# Mutating a nanobody against a DUF7674 domain-containing protein

The target was a DUF7674 domain-containing protein from Alphaproteobacteria.

Target sequence: MRSVVSVLEMYHGFRKQFPKLTRAADAKHLQIWGNVDYDTAYVWFESLAAAINDQMGDEKQRTDIASVFTYFQGQLRAGSHEVENCIEVSFIENLFWEVKPSFATSVWSQLPKSMQRLYLNFHGRPPTQE

Starting nanobody, numbered sequentially along the chain: QVQLQESGGGLVQAGGSLRLSCAASGSISNAFYVGWYRQAPGKEREFVATIIAGGIILYADSVKGRFTISRDNAKNTVYLQMNSLKPEDTAVYYCAVKPRKGIDDTGENQYWGQGTQVTVSS

Predicted structure:
């Protein structure tokens, strides 16, 4: 039987692979949810998007965002419908919020086409336009 | 913009029940999340129960099996049925909504009600 990745498995895998970024996301998450545990794993990816958005504006501390997007590509290929929904609604829809277009351009260009399409389907235009 | 009004709080004995309501001025069916938080004196605000996009429902461990969140999209109202209440459930309960915001939307990232007091006596 083929294994189907769950949101919880994606959450734990991300935390293991990206510990520095995870700490930043946890800080955002605590402000809204009061704790960081597996019960809130689905919405944690909105906290992750917020942390990534902050780092787009902080030129000193940018994460290797290509590795993050590669991780999510793998999760989309192996994941359940719940994983696909989580990446779309919790992560992608909240990416680039309040990010200066010049900072967004570099990150947008690294986003895989499938994920760009999800963003465009919801937002109607790329974050690189005024 | 979304305005939120909570009702249904009050004083109740331990073991009792209350039902909280939160009426929204606009549609909540397309929110990223809509739900309930609480804050006891001297403590940080914590989530209680939330309906998130895709129909997924989350509960804090402390309320699982005792509280039930639901919504009525036609009335733009979310409910919290609180059963088997304990003194540690005493808090101000807040309704909160995070809309799914498009790039051109204005307003707040998240909206809060004014809160309703729940007091559980022993």
């Amino acid at each position: 039987m083929r294994s189907v990745v769950s949101v919880l498995e994606m959450y734990h895998g991300f935390r293991k692979q990206f510990p520095k970024l995870t700490r930043a996301a946890d800080a955002k998450h605590l402000q809204i949810w009061g704790n960081v545990d597996y019960d809130t794993a689905y919405v944690w990816f909105e906290s992750l998007a917020a942390a990534i958005n902050d780092q787009m504006g902080d030129e000193k501390q940018r994460t290797d965002i290509a590795s993050v997007f590669t991780y999510f590509q793998g999760q989309l290929r192996a994941g359940s419908h719940e994983v696909e929904n989580c990446i779309e609604v919790s992560f992608i829809e909240n990416l680039f919020w309040e990010v200066k277009p010049s900072f967004a351009t570099s990150v947008w260009s690294q986003l895989p086409k499938s994920m760009q399409r999800l963003y465009l389907n919801f937002h109607g235009r790329p974050p690189t336009q005024e | 913009q979304v305005q939120l009004q909570e009702s249904g709080g009050g004083l109740v004995q331990a073991g009792g029940s209350l039902r909280l309501s939160c009426a929204a001025s606009g549609s909540i069916s397309n929110a990223f999340y809509v739900g309930w938080y609480r804050q006891a004196p001297g403590k940080e605000r914590e989530f209680v129960a939330t309906i998130i996009a895709g129909g997924i429902i989350l509960y804090a461990d402390s309320v699982k099996g005792r509280f039930t969140i639901s919504r009525d999209n036609a009335k733009n109202t979310v409910y919290l049925q609180m059963n088997s209440l304990k003194p540690e459930d005493t808090a101000v309960y807040y309704c909160a909504v995070k809309p799914r915001k498009g790039i051109d939307d204005t307003g707040e990232n998240q909206y809060w009600g004014q809160g309703t007091q729940v007091t559980v006596s022993s």

All structures and effects on binding described here were computed, and none has been tested by experiment.

## Gly102 to Ile

The starting nanobody served as the reference, the design against which a mutation was judged. Its Gly102, in the CDR3 loop, only grazed the target's Trp97, Phe122 and His123. The binder bearing Gly102 to Ile was predicted to stick to the target far worse than the reference.

The model could not place this variant on the target reliably, so there were no new contacts to interpret. Isoleucine branches right beside the backbone, and that bulk may have been hard for this part of the loop to accommodate. The mutation was discarded.

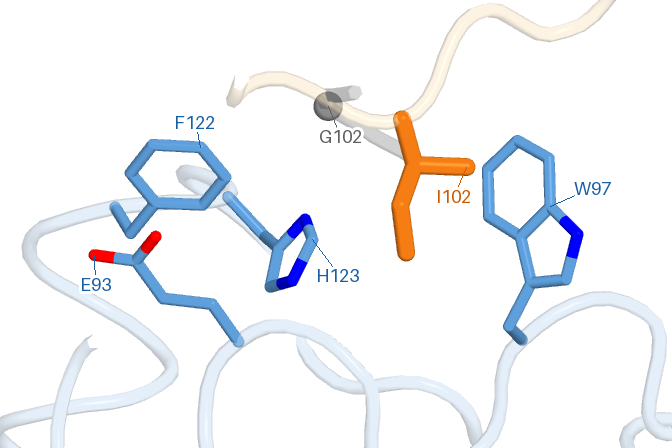
Gly102 to Ile, with the old residue in gray, the new side chain in orange and the target's Glu93, Trp97, Phe122 and His123 in blue. These views use one predicted model apiece and draw its polar contacts as dashes; the discussion ignores those that don't recur across predictions.

## Arg100 to Lys

Arg100, also in CDR3, lay against the target's Val89 and Phe122 and formed a salt bridge with its Glu93. Arg100 to Lys left the nanobody a much weaker binder in the prediction.

Again, no trustworthy binding geometry emerged. Lysine preserved the positive charge, so charge alone appeared insufficient. Arginine reaches farther and ends in a flat guanidinium group, which can pair with a carboxylate while resting against nonpolar neighbors. Arg100 was retained.

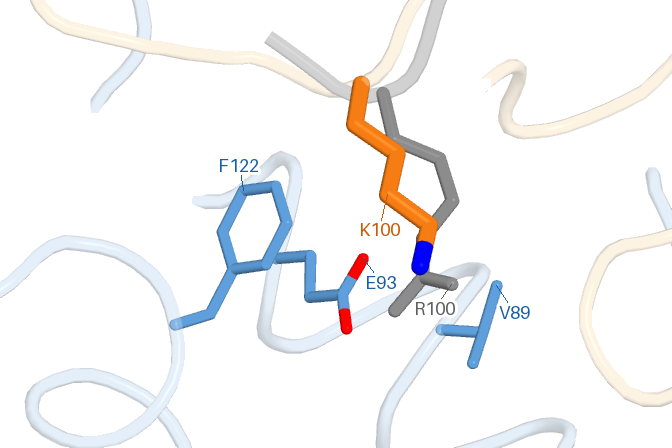
Arg100 to Lys, shown with the target's Val89, Glu93 and Phe122.

## Tyr33 to Trp

The nanobody's Tyr33, in CDR1, rested against a target residue that happened to share its number, Trp33. What Tyr33 to Trp did, in the model, was leave binding essentially as it was.

The new tryptophan met the same target side chain. Either aromatic ring seemed able to cover it, and the larger one found no additional partner. The reference kept its tyrosine.

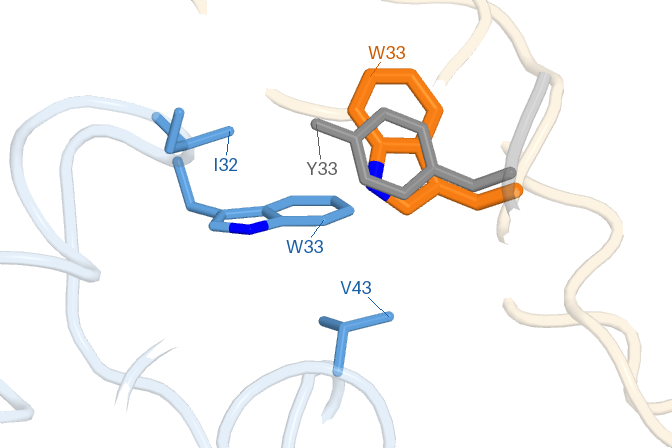
Tyr33 to Trp in the nanobody, shown with the target's Ile32, Trp33 and Val43.

## Arg100 to Gln

This design replaced Arg100, with its salt bridge to the target's Glu93 and its packing against Val89 and Phe122, by a neutral polar residue. The Arg100 to Gln variant seemed, by computation, to bind the target far less strongly than the reference.

Glutamine donated hydrogen bonds to the target's Glu93 and to the backbone of Val89, and it still touched Phe122. These plausible contacts apparently could not substitute for the charge pair. Together with the lysine result, this suggested that the site needed both the charge and the shape of arginine, which stayed in place.

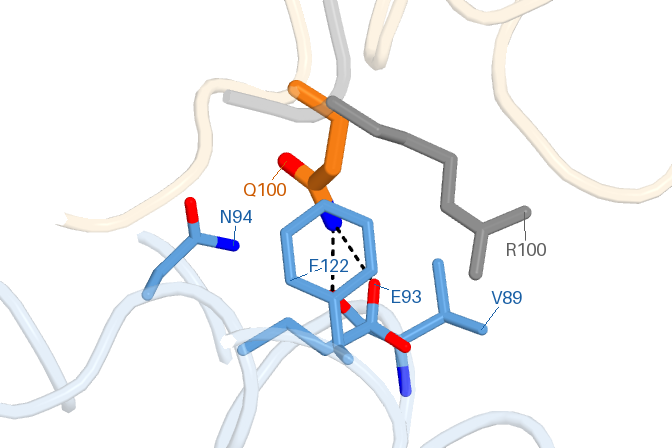
Arg100 to Gln, shown with the target's Val89, Glu93, Asn94 and Phe122.

## Gly102 to Arg

Here a long, charged side chain was introduced at Gly102, which had only brushed the target's Trp97, Phe122 and His123. In terms of predicted binding, Gly102 to Arg was an improvement over the reference.

Arg102 settled against the target's Phe122, and in CDR2 the nanobody's Ala53 gained a contact with the target's Tyr42. Unlike isoleucine, arginine is slender and flexible near the backbone, which probably let it fit the loop and still reach the aromatic ring. This design became the reference.

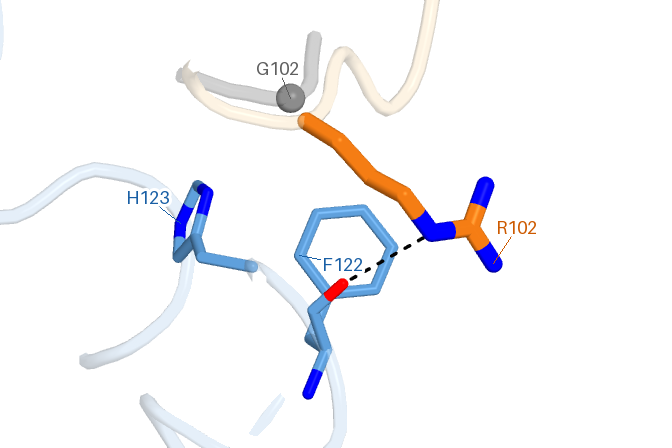
Gly102 to Arg, shown with the target's Phe122 and His123.

## Asn109 to Ser

Asn109, late in CDR3, made only glancing contact with Trp97, a loop residue of the target. The binder bearing Asn109 to Ser was expected to stick to the target about as well as the reference.

The shorter serine had no persistent contact with the target. Since giving up the asparagine cost nothing evident, it had probably contributed little. The mutation was not adopted.

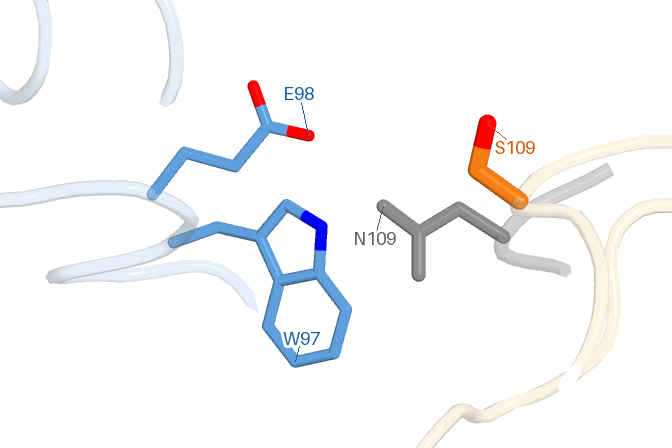
Asn109 to Ser, shown with the target's Trp97 and Glu98.

## Asn109 to Thr

The same Asn109, at the fringe of the target's Trp97, was next replaced by threonine, which carries a methyl group beside its hydroxyl. Asn109 to Thr left the nanobody an about equally good binder in the model.

Threonine also failed to engage the target consistently, presumably because its methyl group lay too close to the backbone to reach the ring. The reference was unchanged.

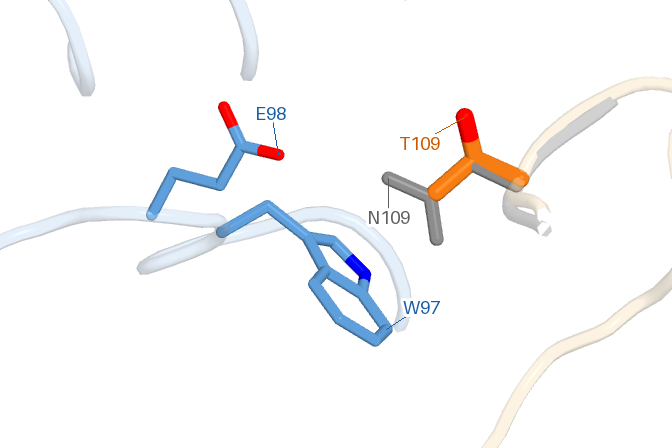
Asn109 to Thr, shown with the target's Trp97 and Glu98.

## Ile103 to Val

Ile103 in CDR3 nestled against the target's His123, Arg125 and Pro127, and its backbone formed a hydrogen bond with His123. The computed effect of Ile103 to Val was to reduce binding.

Valine is only one carbon smaller, yet it maintained none of these contacts, not even the backbone hydrogen bond. The full isoleucine side chain may have been needed to seat this stretch of the loop, so that its backbone could also meet the target. Ile103 was kept.

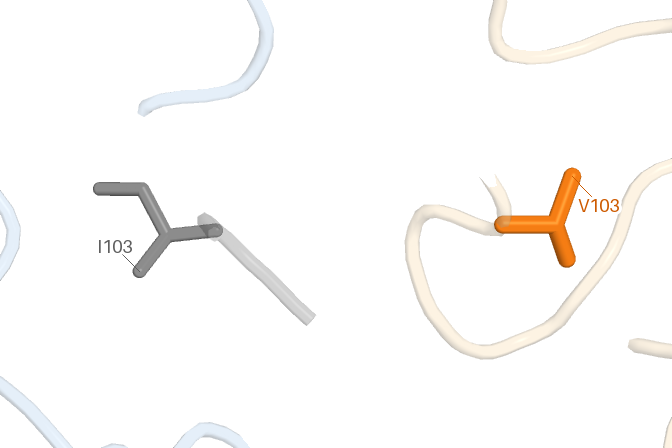
Ile103 to Val, with the reference nanobody superimposed on the variant's pose and no target residues drawn.

## Thr50 to Lys

Thr50, in CDR2, was among the nanobody residues gathered around the target's Trp33. It seemed from the modeling that the Thr50 to Lys variant bound the target less strongly than the reference.

The lysine found no lasting partner. The nanobody's Phe47 also lost contact with the target's Trp33, and its Leu58 with the target's Thr40. An unfavorable approach between the nanobody's Asp61 and the target's Asp37 disappeared too, but that relief was evidently not enough. A long, charged side chain probably disturbed the close fit around the tryptophan, and the mutation was dropped.

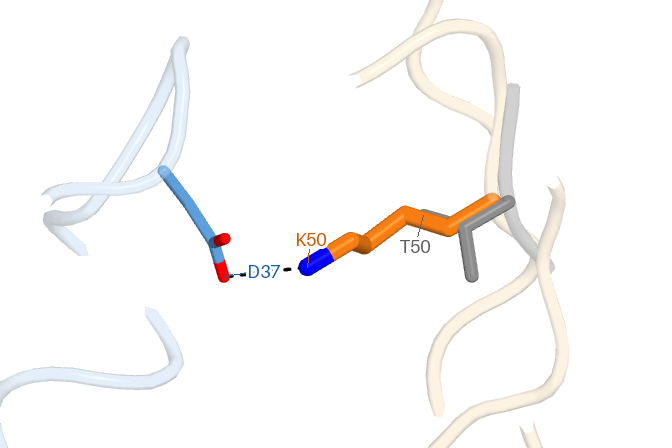
Thr50 to Lys, shown with the target's Asp37 and with the reference nanobody superimposed on the variant's pose.

## Asn109 to Leu

Asn109, still only skimming the target's Trp97, was now exchanged for a nonpolar residue of similar size. For predicted binding, Asn109 to Leu was a step forward from the reference.

Leu109 made a definite contact with the target's Trp97. Leucine offers a broad hydrocarbon surface farther from the backbone than serine or threonine can, and it suits an indole ring better than the polar amide of asparagine. That hydrophobic contact was the likely source of the gain. The design, carrying both Arg102 and Leu109, became the reference.

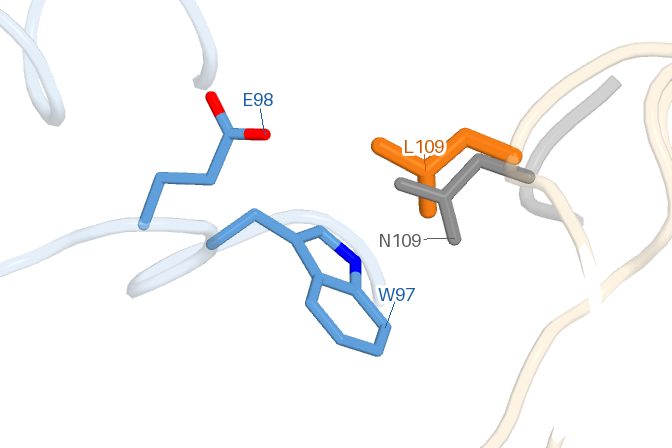
Asn109 to Leu, shown with the target's Trp97 and Glu98.

## Lys101 to Arg

Lys101 in CDR3 also lay against the target's Trp97. The binder bearing Lys101 to Arg was predicted to hold the target less well than the reference.

Arginine kept both the positive charge and the contact with Trp97, so the contacts did not explain the decline. Lys101 was retained.

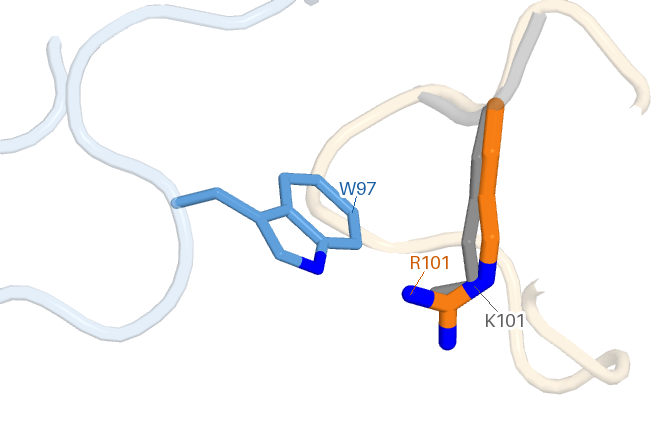
Lys101 to Arg, shown with the target's Trp97.

## Tyr33 to Gly

This mutation removed the CDR1 side chain that rested on the target's Trp33. Tyr33 to Gly left the nanobody a far weaker binder, according to the model.

Glycine had no stable contact with the target. The framework residue Tyr37, which in the current reference touched the target's Ile32 and hydrogen bonded to its backbone, lost those interactions as well. Since tryptophan had been tolerated at position 33, the requirement appeared to be a large ring, although the added flexibility of glycine may also have contributed. The tyrosine stayed.

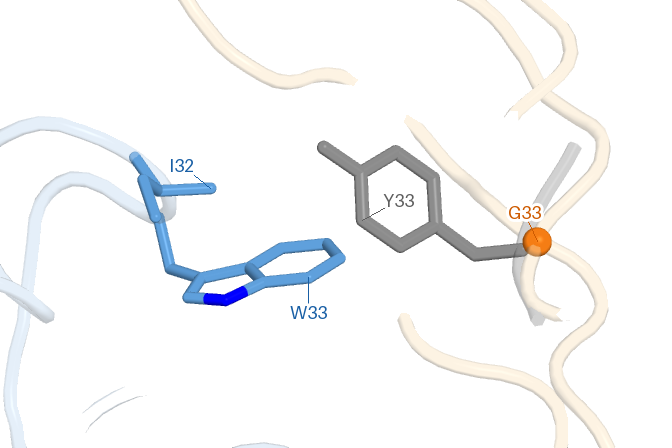
Tyr33 to Gly in the nanobody, shown with the target's Ile32 and Trp33.

## Leu58 to Ile

Leu58, in CDR2, leaned on Thr40 in a loop of the target. In the calculation, Leu58 to Ile left binding much as it had been.

Isoleucine preserved the contact with Thr40. The two side chains are nonpolar isomers, and this site seemed indifferent to where the branch fell. The mutation was not carried forward.

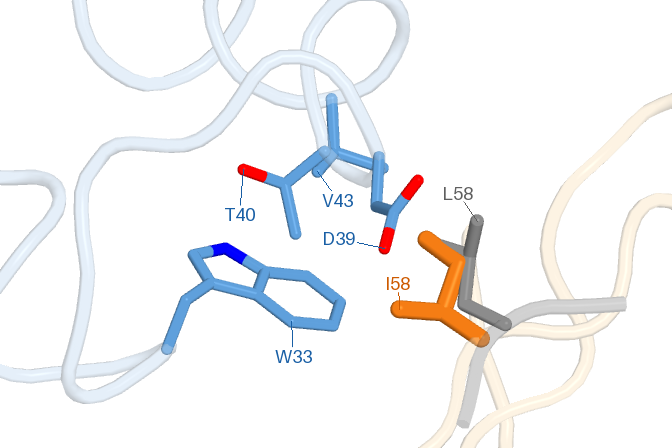
Leu58 to Ile, shown with the target's Trp33, Asp39, Thr40 and Val43.

## Gln110 to Leu

Gln110, near the end of CDR3, made marginal contact with the target's Ile32. The Gln110 to Leu variant appeared in the model to bind about as strongly as the reference.

Leucine likewise only grazed Ile32, suggesting that the position was too peripheral for added hydrophobicity to help. The hydrogen bond from the nanobody's Tyr37 to the backbone of that isoleucine was lost without an evident penalty, so it was probably not essential. Gln110 remained.

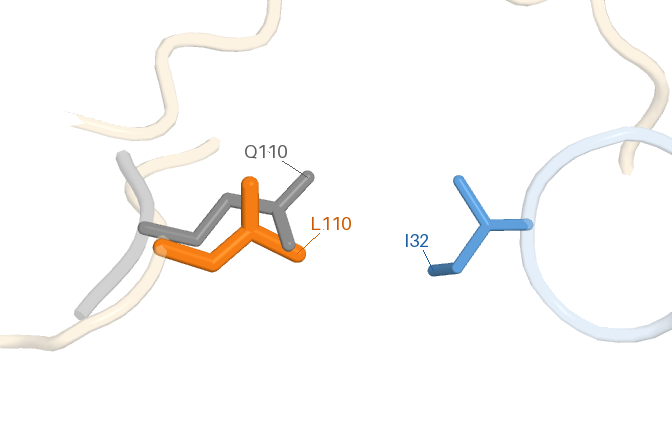
Gln110 to Leu, shown with the target's Ile32.

## Arg102 to Lys

In the current reference, Arg102 lay against the target's Phe122 and also hydrogen bonded to its backbone. In terms of expected binding, Arg102 to Lys was neither a gain nor a loss.

Lysine kept the packing against Phe122 but not the hydrogen bond. The benefit at this position therefore seemed to come from a long, flexible, positively charged side chain lying on the ring, which either residue could provide. The reference kept Arg102.

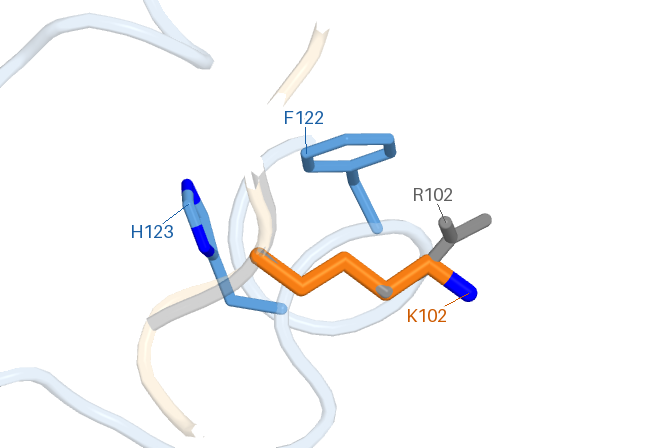
Arg102 to Lys, shown with the target's Phe122 and His123.

## Arg100 to Phe

An aromatic ring was substituted for Arg100, which bridged to the target's Glu93 while touching Val89 and Phe122. The binder bearing Arg100 to Phe was predicted to stick to the target much worse than the reference.

Phenylalanine preserved the contacts with Val89 and Phe122 but offered nothing to Glu93, and the nanobody's Tyr37 again lost its hydrogen bond. The missing salt bridge was the likelier cause. Lysine, glutamine and phenylalanine each reproduced part of arginine's chemistry, and this site apparently required all of it. Arg100 was kept.

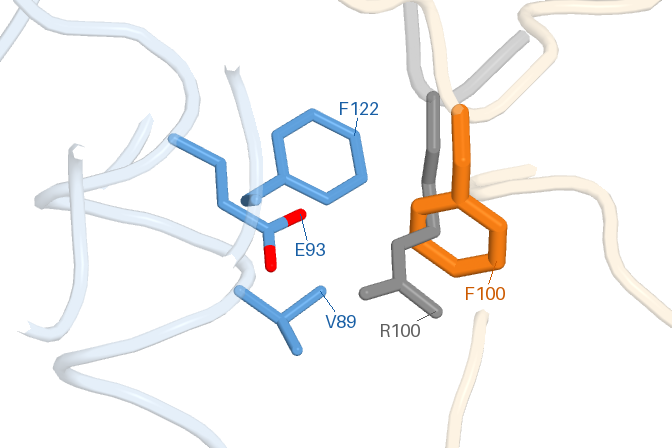
Arg100 to Phe, shown with the target's Val89, Glu93 and Phe122.

## Leu109 to Ala

Leu109, which sat against the target's Trp97, was trimmed to a methyl group. Leu109 to Ala left the nanobody a weaker binder in the prediction.

Alanine no longer held contact with Trp97, and the nanobody's Tyr37 lost both its packing and its hydrogen bond with the target's Ile32. The result agreed with the other substitutions at position 109, where nonpolar character seemed to help only with enough length to reach the ring. Leu109 was retained.

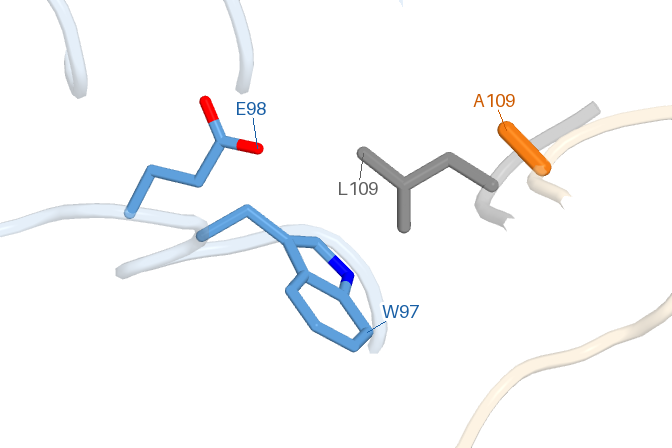
Leu109 to Ala, shown with the target's Trp97 and Glu98.

## The final design and the target's preferences

The best design combined Gly102 to Arg with Asn109 to Leu. It was predicted to bind better than the starting nanobody, and its interface was modeled with confidence.

Final sequence: QVQLQESGGGLVQAGGSLRLSCAASGSISNAFYVGWYRQAPGKEREFVATIIAGGIILYADSVKGRFTISRDNAKNTVYLQMNSLKPEDTAVYYCAVKPRKRIDDTGELQYWGQGTQVTVSS

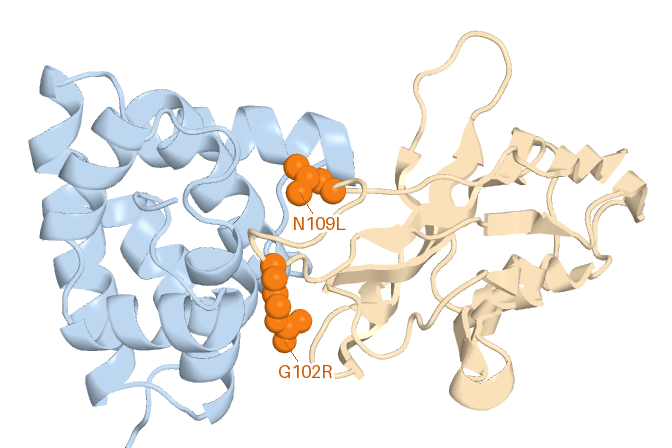
The final complex, with the target in pale blue, the nanobody in pale orange and the side chains that differ from the start as orange spheres.

The predictions favored a CDR3 anchored by Arg100, paired with the target's Glu93 beside Val89 and Phe122, and by Ile103, seated against the target's His123, Arg125 and Pro127. Gains came where a marginal contact became a real one with an aromatic residue of the target: a long, basic side chain at position 102 for Phe122, and leucine at position 109 for Trp97, where lysine was preferred at the accompanying position 101. Around the target's Trp33, the models favored a large aromatic residue at nanobody position 33 and the compact threonine at position 50. Positions 58 and 110 tolerated the substitutions tried.

Other modeled contacts were never probed by mutation. The nanobody's Phe32, Ile52 and Ile56 covered the helical surface around the target's Tyr42, Val43 and Val89, while its Lys64, Lys98 and Asp104 formed salt bridges with the target's Asp39, Glu46 and Arg125, respectively.

The predictions argued against replacing Arg100, shortening the side chains at positions 33, 103 or 109, and placing isoleucine at 102 or lysine at 50. They also cautioned against assuming that similar residues are interchangeable, since exchanging arginine and lysine was computed to be harmless at position 102, unfavorable at 101 and severely damaging at 100.